Scientist: A phenylalanine sits on one of the target's helices, offering its ring to an antibody Fv. The target is the DUF6848 domain-containing protein from Deinococcus cellulosilyticus, possibly just one domain of it.

Target sequence: MLKTTVIQINDDTNDTTHEFTFREPTTPVVSRYFSMAGKNLPKASHEFCNDTIVPEQKDQWLNVLQTKPGYAVQAANRMLDLLGYGAETKKIERPTGSNKESA

Starting Fv: VH: EVQLLQSGAELVRPGALVKLSCKASGFSIKFFYIHWVKQRPEQGLEWFGWIFVVAGTTIYDPKFQGKASITADTSSNTAYLQLSSLTSEDTAVYYCAGASFLNRALKYWGQGTSVTVSS VL: DVLMTQTPLSLPVSLGDQASISCRSSQSFLNSYLKNNLEWYLQKPGQSPKLLIYKVSNRASGVPDRFSGSGSGTDFTLKISRVEAEDLGVYYCFQGAFNPPTFGGGTKLEIK

Predicted complex (target, then binder):
Amino acid sequence: MLKTTVIQINDDTNDTTHEFTFREPTTPVVSRYFSMAGKNLPKASHEFCNDTIVPEQKDQWLNVLQTKPGYAVQAANRMLDLLGYGAETKKIERPTGSNKESA
Amino acid sequence: EVQLLQSGAELVRPGALVKLSCKASGFSIKFFYIHWVKQRPEQGLEWFGWIFVVAGTTIYDPKFQGKASITADTSSNTAYLQLSSLTSEDTAVYYCAGASFLNRALKYWGQGTSVTVSS
Amino acid sequence: DVLMTQTPLSLPVSLGDQASISCRSSQSFLNSYLKNNLEWYLQKPGQSPKLLIYKVSNRASGVPDRFSGSGSGTDFTLKISRVEAEDLGVYYCFQGAFNPPTFGGGTKLEIK
């Protein structure tokens, strides 16, 4: 079992905080998310979270989604952001005469 | 500097095919949606498609299906718009615009490519 | 396609006036997981469009605080508290709550 991440989801209307723990997604889980998110973001997000929620919180998580389904979109976004997928990568210009990125 | 740089103006005949490019610098398009937006002379903005680059998935406005083909190449950091069977109705400026998968707002815009279809 | 109707089509103002632009959707955003995906863009003459407001009410970087956005459901509003010459151009609302995304028809802000 690898790393876990605790995601806090704030319910500003009720001034409450929900805490759910998710496991680090595998590469296939991330790939499936991206293949689906463009056309069906809610489904992609729900499946991403279902595949990563720790087993002991799965029933609690699914219950929350019945009334607050948008949490799946927020949680997936937050986890992928923390993994660096949303980072704007600045291209680094290398000095002439060196090619470290060949191949 | 972050930018989207589009290919140069096109003057073409009816029935022709044209392929426009949109090259990003200062960021990777891999996890971006690249949108294409049409603006006819003195008309409004008309969205017609995007590609989610990492997945290669596309969505088109139904009015433009069969007219347009959107592709992208992460190795060259470039998106493409191919327009086929050109008519005078295709005379317009074509913009590309980039949105991160996280925010989805059209934060980056190219300068536009003018396409003129002349008999 | 979701129709985004902007009013007015043309908005003549004097410099320093308050301006208000309306955008109405043919579909309610309240039933979308992306219910806040409403944006405003300004296209100045001869330029590419530029993002002003995202997620209904958030100003993009560098956008003056005289611009504000509001709304929900089907009705959205962009307000400019004091119009300056640099604000002239055509304003577009844009929805990303439904596929395909769609622009409104535009509102031309011009000096009377």

Colleague: That ring is target Phe34, in a mostly helical site that also takes in a loop around Tyr85 and Glu88. Numbering is sequential along each chain. Nothing here is measured, since every structure and effect on binding comes from a prediction model.

Scientist: Heavy Phe101 in CDR-H3 lies against target Tyr33, Phe34, Leu80 and Tyr85. Where does the p.Phe101Leu mutant land relative to the parent sequence, our best design so far?

Colleague: Far below it in the predictions, with no reliable bound arrangement. Leucine is still hydrophobic, but probably cannot replace a broad, flat ring in this aromatic pocket.

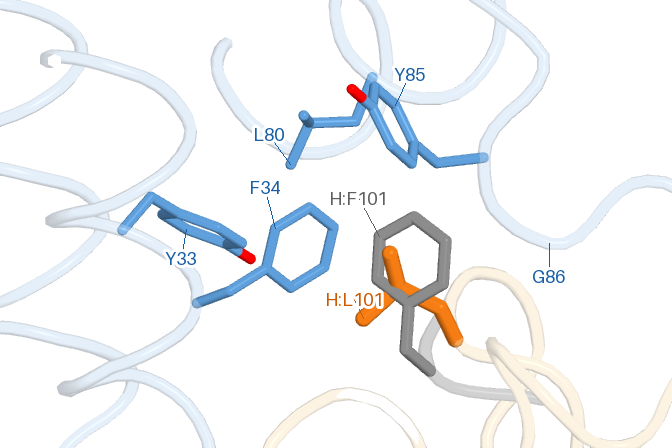
Heavy p.Phe101Leu near target Tyr33, Phe34, Leu80 and Tyr85, with the old side chain gray, the new one orange and target residues blue. Each close-up shows one of several predicted models, with close polar atoms joined by dashes; the text goes by what most predictions agree on, which may be fewer bonds.

Scientist: Heavy Arg104 only grazes target Ala37, Gly38 and Leu41. What happens to affinity with p.Arg104Ile?

Colleague: Predicted affinity falls sharply, and the model cannot place the antibody with confidence. Such light contacts don't explain that, though arginine may support the shape of CDR-H3.

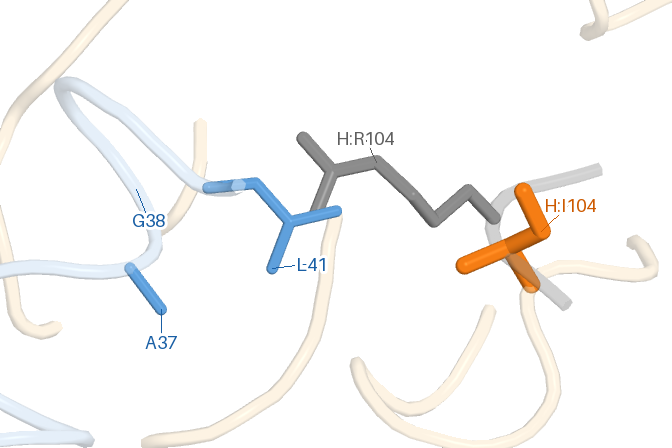
Heavy p.Arg104Ile beside target Ala37, Gly38 and Leu41.

Scientist: Heavy Ser100, also in CDR-H3, has no lasting contact with the target. How would you describe the impact of p.Ser100Asn?

Colleague: Positive, by the prediction. Asparagine hydrogen-bonds to target Glu88 and the backbone of Gly86, so its longer amide seems to reach polar partners that serine misses. This mutant becomes the parent sequence.

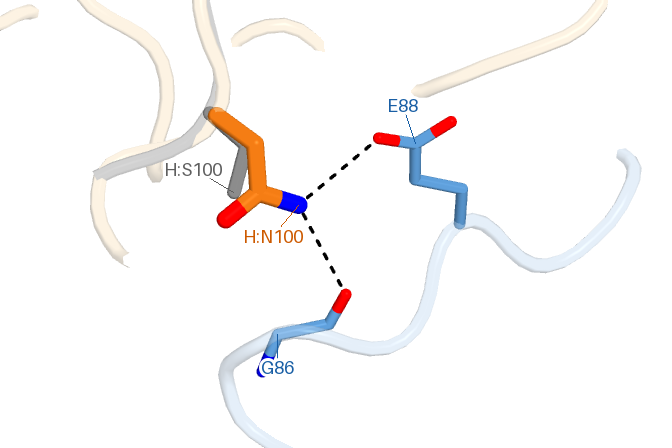
Heavy p.Ser100Asn with target Gly86 and Glu88.

Scientist: Heavy Phe31 in CDR-H1 rests on target Phe34 and Tyr85. Is the interaction likely to be reinforced by p.Phe31Met?

Colleague: No, the model expects it to be undermined. Methionine meets the same residues, but a flexible chain probably fits their rings less snugly than another ring does.

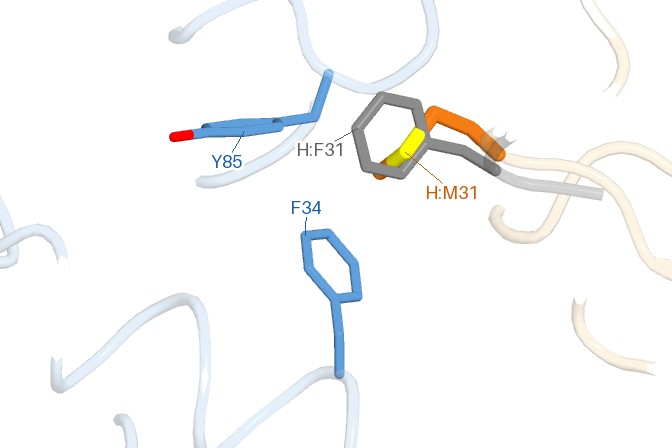
Heavy p.Phe31Met next to target Phe34 and Tyr85.

Scientist: Heavy Tyr33 covers target Gly38. Where does p.Tyr33Trp land?

Colleague: Far below the parent sequence, as computed. Tryptophan still touches Gly38, but heavy Asn100 loses its hydrogen bond to the target Gly86 backbone. The larger ring may push the interface out of register.

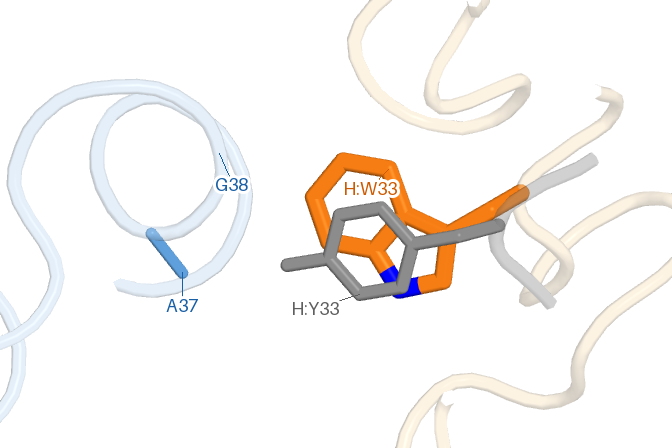
Heavy p.Tyr33Trp by target Ala37 and Gly38.

Scientist: Heavy Trp50 in CDR-H2 also leans on target Gly38. What does p.Trp50Asn do to affinity?

Colleague: Modelled affinity holds steady. Asparagine has no regular partner on the target, but heavy Phe52 now reaches Gly38, which may compensate. The parent sequence keeps tryptophan.

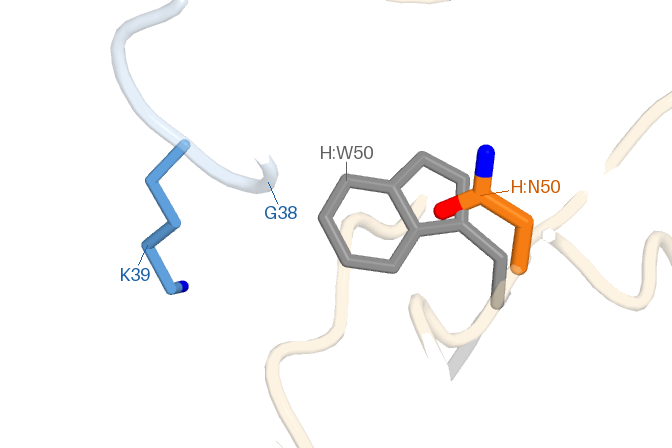
Heavy p.Trp50Asn near target Gly38 and Lys39.

Scientist: In CDR-L1, light Tyr33 sits against target Pro42 and Pro69. What is the impact of p.Tyr33Arg?

Colleague: Strongly negative, most likely. Arginine keeps Pro42 but loses Pro69 in the model. Prolines stack well against aromatic faces, and a flexible, charged side chain is probably a poor substitute.

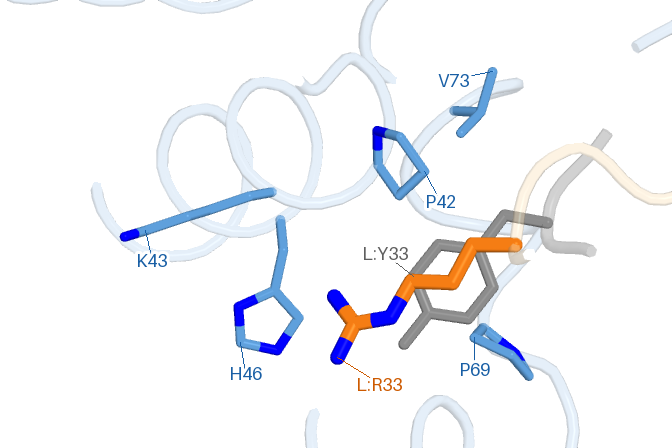
Light p.Tyr33Arg among target Pro42, Lys43, His46, Pro69 and Val73.

Scientist: Heavy Asn100 has those hydrogen bonds to target Gly86 and Glu88. Would p.Asn100Phe reinforce the interaction?

Colleague: No, it is predicted to weaken it. The ring lies along target Gly86, Ala87 and Glu88 but cannot make those bonds, and heavy Leu102 slips off Gly86. This loop appears to reward polar pairing over bulk.

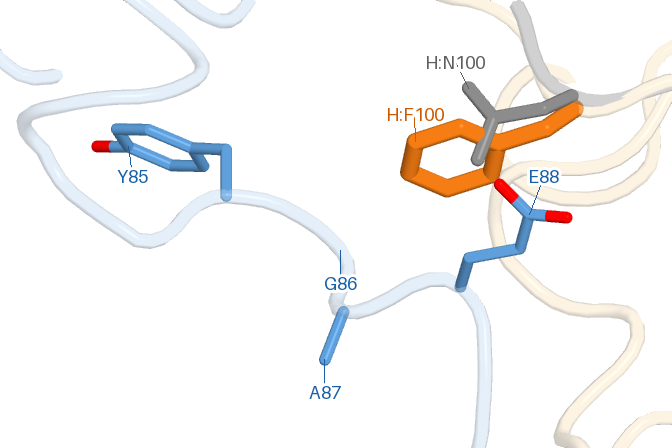
Heavy p.Asn100Phe along target Tyr85, Gly86, Ala87 and Glu88.

Scientist: Back to heavy Phe101, among target Tyr33, Phe34, Leu80 and Tyr85. How does p.Phe101Ile compare with the parent sequence?

Colleague: It is computed to fall far below, without a trustworthy binding pose. Like leucine, isoleucine suggests that hydrophobicity is not enough without the right shape.

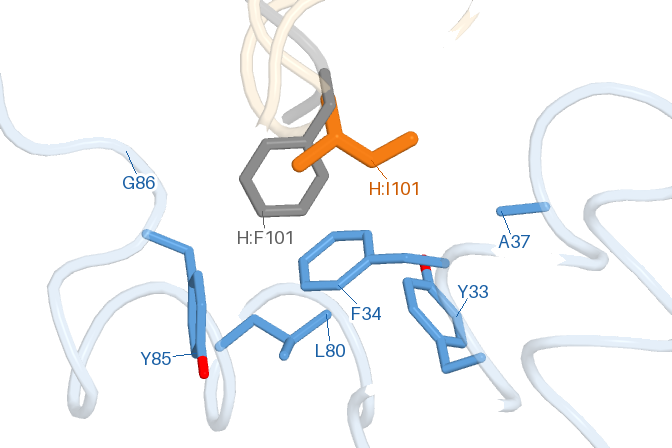
Heavy p.Phe101Ile with target Tyr33, Phe34, Leu80 and Tyr85.

Scientist: Heavy Gly26 in CDR-H1 just brushes target Thr89 and Lys91. What happens to affinity with p.Gly26Ala?

Colleague: It is expected to stay about the same. Alanine skims those residues and Lys90 too, so the added methyl seems too peripheral to matter. Glycine stays.

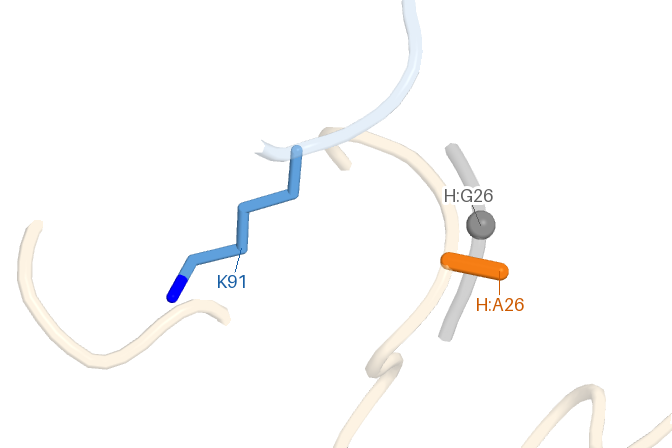
Heavy p.Gly26Ala near target Lys91.

Scientist: Its neighbor, heavy Phe27, is also in faint contact with target Thr89 and Lys91. How would you describe the impact of p.Phe27Ile?

Colleague: Negligible, according to the model. Isoleucine settles against target Glu88, but a nonpolar group presumably gains little beside a carboxylate. The edit is not kept.

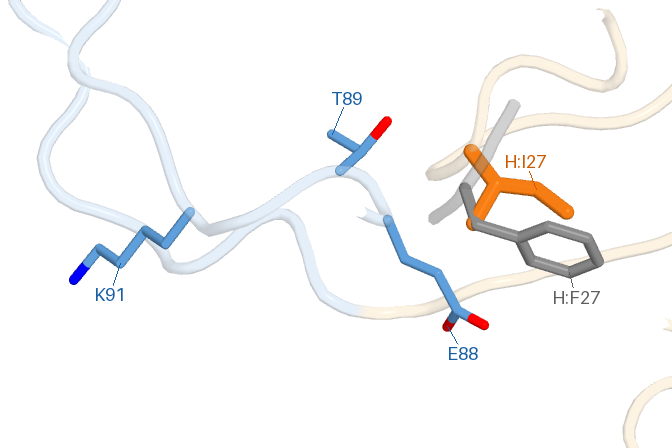
Heavy p.Phe27Ile beside target Glu88, Thr89 and Lys91.

Scientist: Take heavy Tyr33 again, over target Gly38. Is p.Tyr33Ser likely to strengthen the interaction?

Colleague: No, the prediction is weaker binding. Serine makes no stable contact, and CDR-H3 shifts. Heavy Asn100 gains a hydrogen bond to the target Tyr85 backbone and lies closer against Gly86, while heavy Leu102 leaves Gly86. Heavy Phe101 trades target Leu80 and Tyr85 for Ala37. With larger and smaller replacements both doing worse, tyrosine may be the right size to keep that loop seated.

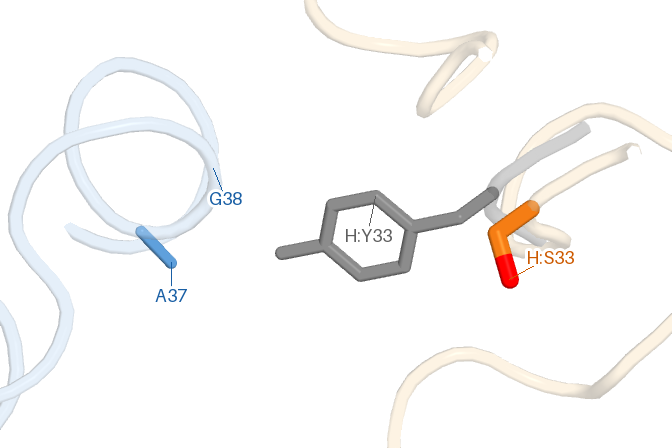
Heavy p.Tyr33Ser by target Ala37 and Gly38.

Scientist: Heavy Lys107 in CDR-H3 forms a salt bridge with target Glu88. Where does p.Lys107Ile land?

Colleague: Below the parent sequence, in the model. Isoleucine holds no contact with the target, and heavy Asn100 loses its bond to the Gly86 backbone. The charge pair probably helps steady this target loop.

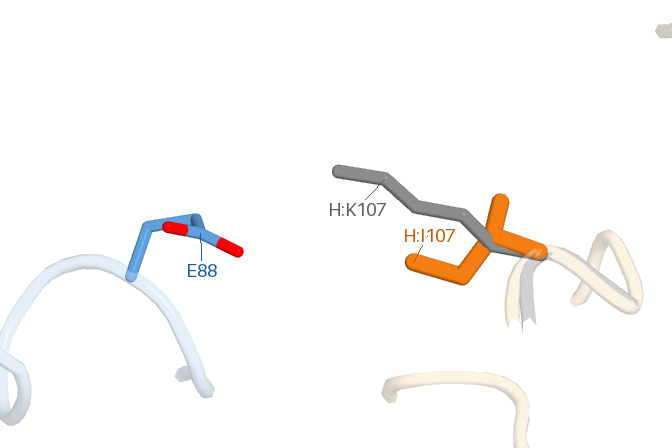
Heavy p.Lys107Ile with target Glu88.

Scientist: Light Lys35 in CDR-L1 has no consistent contact with the target. How does affinity respond to p.Lys35Pro?

Colleague: Predicted affinity rises, and this mutant becomes the parent sequence. Proline doesn't engage the target either. Elsewhere, heavy Ala55 gains contact with target Ser35, and heavy Tyr33 leaves Gly38. The contacts offer no clear explanation, though proline may stiffen CDR-L1 in a useful shape.

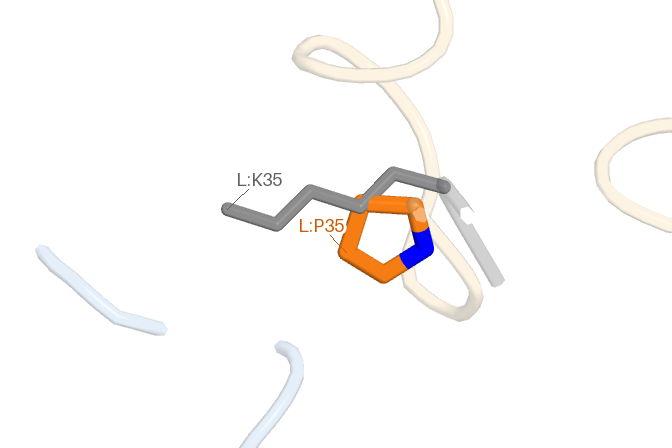
Light p.Lys35Pro, with no target residue close enough to draw.

Scientist: Light Tyr33 now touches target Val73 as well as Pro42 and Pro69. What impact does p.Tyr33Leu have?

Colleague: A large negative one is predicted. Leucine keeps both prolines but loses Val73, while heavy Tyr33 returns to target Gly38. Taken with arginine, this suggests the patch needs the breadth of an aromatic ring.

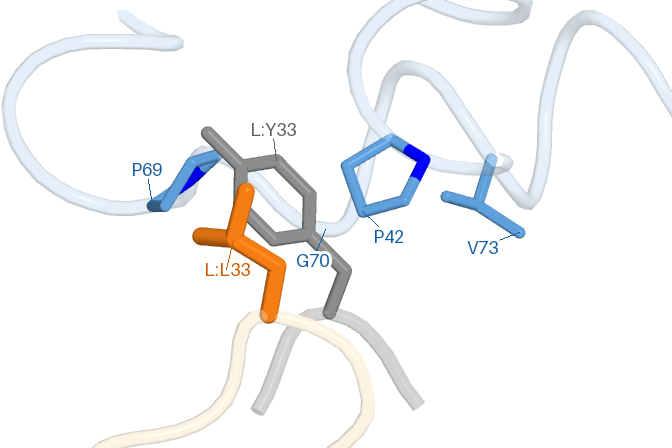
Light p.Tyr33Leu among target Pro42, Pro69, Gly70 and Val73.

Scientist: Heavy Ala55 in CDR-H2 nestles against target Ser35. Is the interaction reinforced by p.Ala55Ser?

Colleague: No, the model leaves it about as it is. Serine keeps that contact, heavy Tyr108 lies more closely against target Glu88, and heavy Ile59 loses Lys39. Either small side chain seems to fit, and alanine stays.

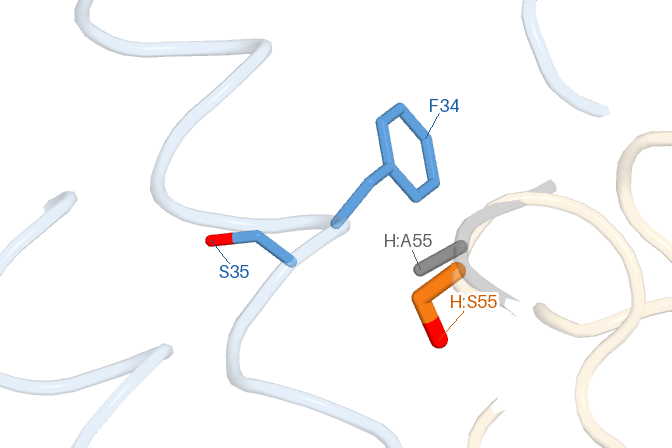
Heavy p.Ala55Ser next to target Phe34 and Ser35.

Scientist: Heavy Tyr108 in CDR-H3 hydrogen-bonds to target Glu88. Where does p.Tyr108Arg land?

Colleague: On par with the parent sequence, as predicted. Arginine makes a salt bridge to Glu88, apparently an even exchange for the hydrogen bond. Tyrosine is retained.

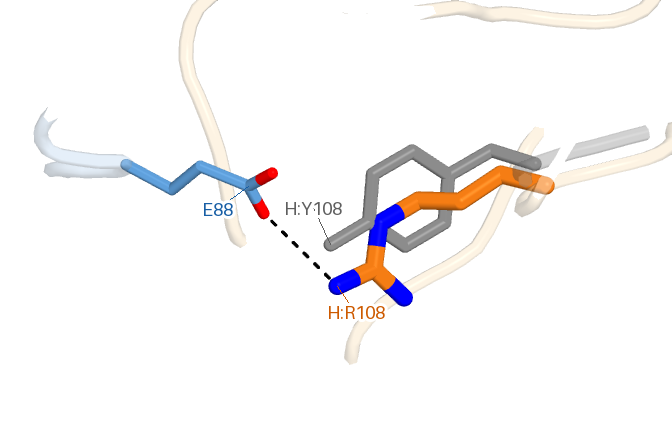
Heavy p.Tyr108Arg with target Glu88.

Scientist: In the current parent sequence, heavy Phe101 contacts target Phe34, Leu80 and Tyr85. What happens to affinity with p.Phe101Tyr?

Colleague: Computed affinity drops steeply, and no dependable complex emerges. The added hydroxyl may lack room or a polar partner. Since leucine and isoleucine also fare badly, the pocket seems to need both the ring and its nonpolar tip.

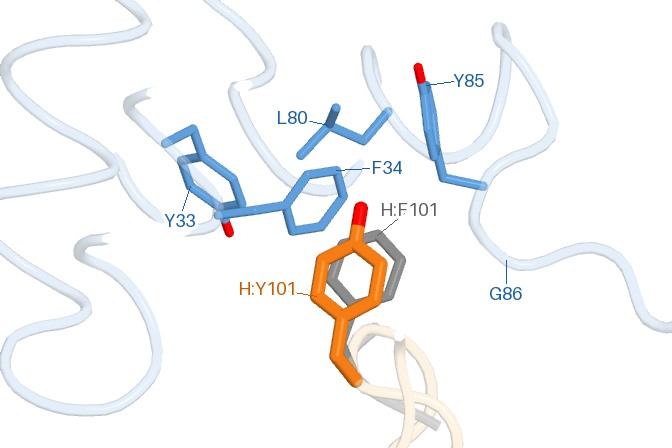
Heavy p.Phe101Tyr with target Tyr33, Phe34, Leu80 and Tyr85.

Scientist: Which design is best overall?

Colleague: The one carrying heavy p.Ser100Asn and light p.Lys35Pro. It is predicted to do far better than the starting Fv, with moderate confidence in its interface.

Final Fv: VH: EVQLLQSGAELVRPGALVKLSCKASGFSIKFFYIHWVKQRPEQGLEWFGWIFVVAGTTIYDPKFQGKASITADTSSNTAYLQLSSLTSEDTAVYYCAGANFLNRALKYWGQGTSVTVSS VL: DVLMTQTPLSLPVSLGDQASISCRSSQSFLNSYLPNNLEWYLQKPGQSPKLLIYKVSNRASGVPDRFSGSGSGTDFTLKISRVEAEDLGVYYCFQGAFNPPTFGGGTKLEIK

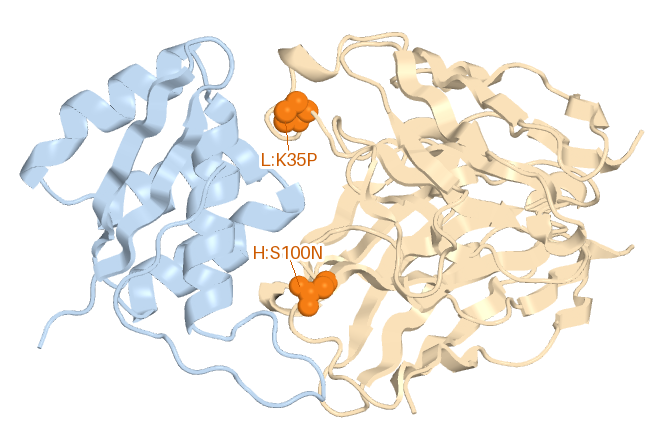
The whole final complex, with the target pale blue, the binder pale orange and the side chains that differ from the start as orange spheres.

Scientist: So what does this target want from a binder?

Colleague: The predictions favor aromatic rings on its nonpolar patches: phenylalanine at heavy 101 against target Phe34, Leu80 and Tyr85, phenylalanine at heavy 31 beside it, and tyrosine at light 33 over target Pro42, Pro69 and Val73. At the target's Gly86 and Glu88 they favor polar partners, with asparagine at heavy 100 and either tyrosine or arginine at heavy 108.

They also favor proline at light 35 and keeping heavy Tyr33, Arg104 and Lys107, although none shows a firm target contact in the final model. Heavy 26, 27, 50 and 55 tolerate the replacements tried. What they argue against is swapping the key rings for aliphatic or charged chains, adding a hydroxyl at heavy 101, resizing heavy 33, or putting nonpolar groups at heavy 100, 104 or 107.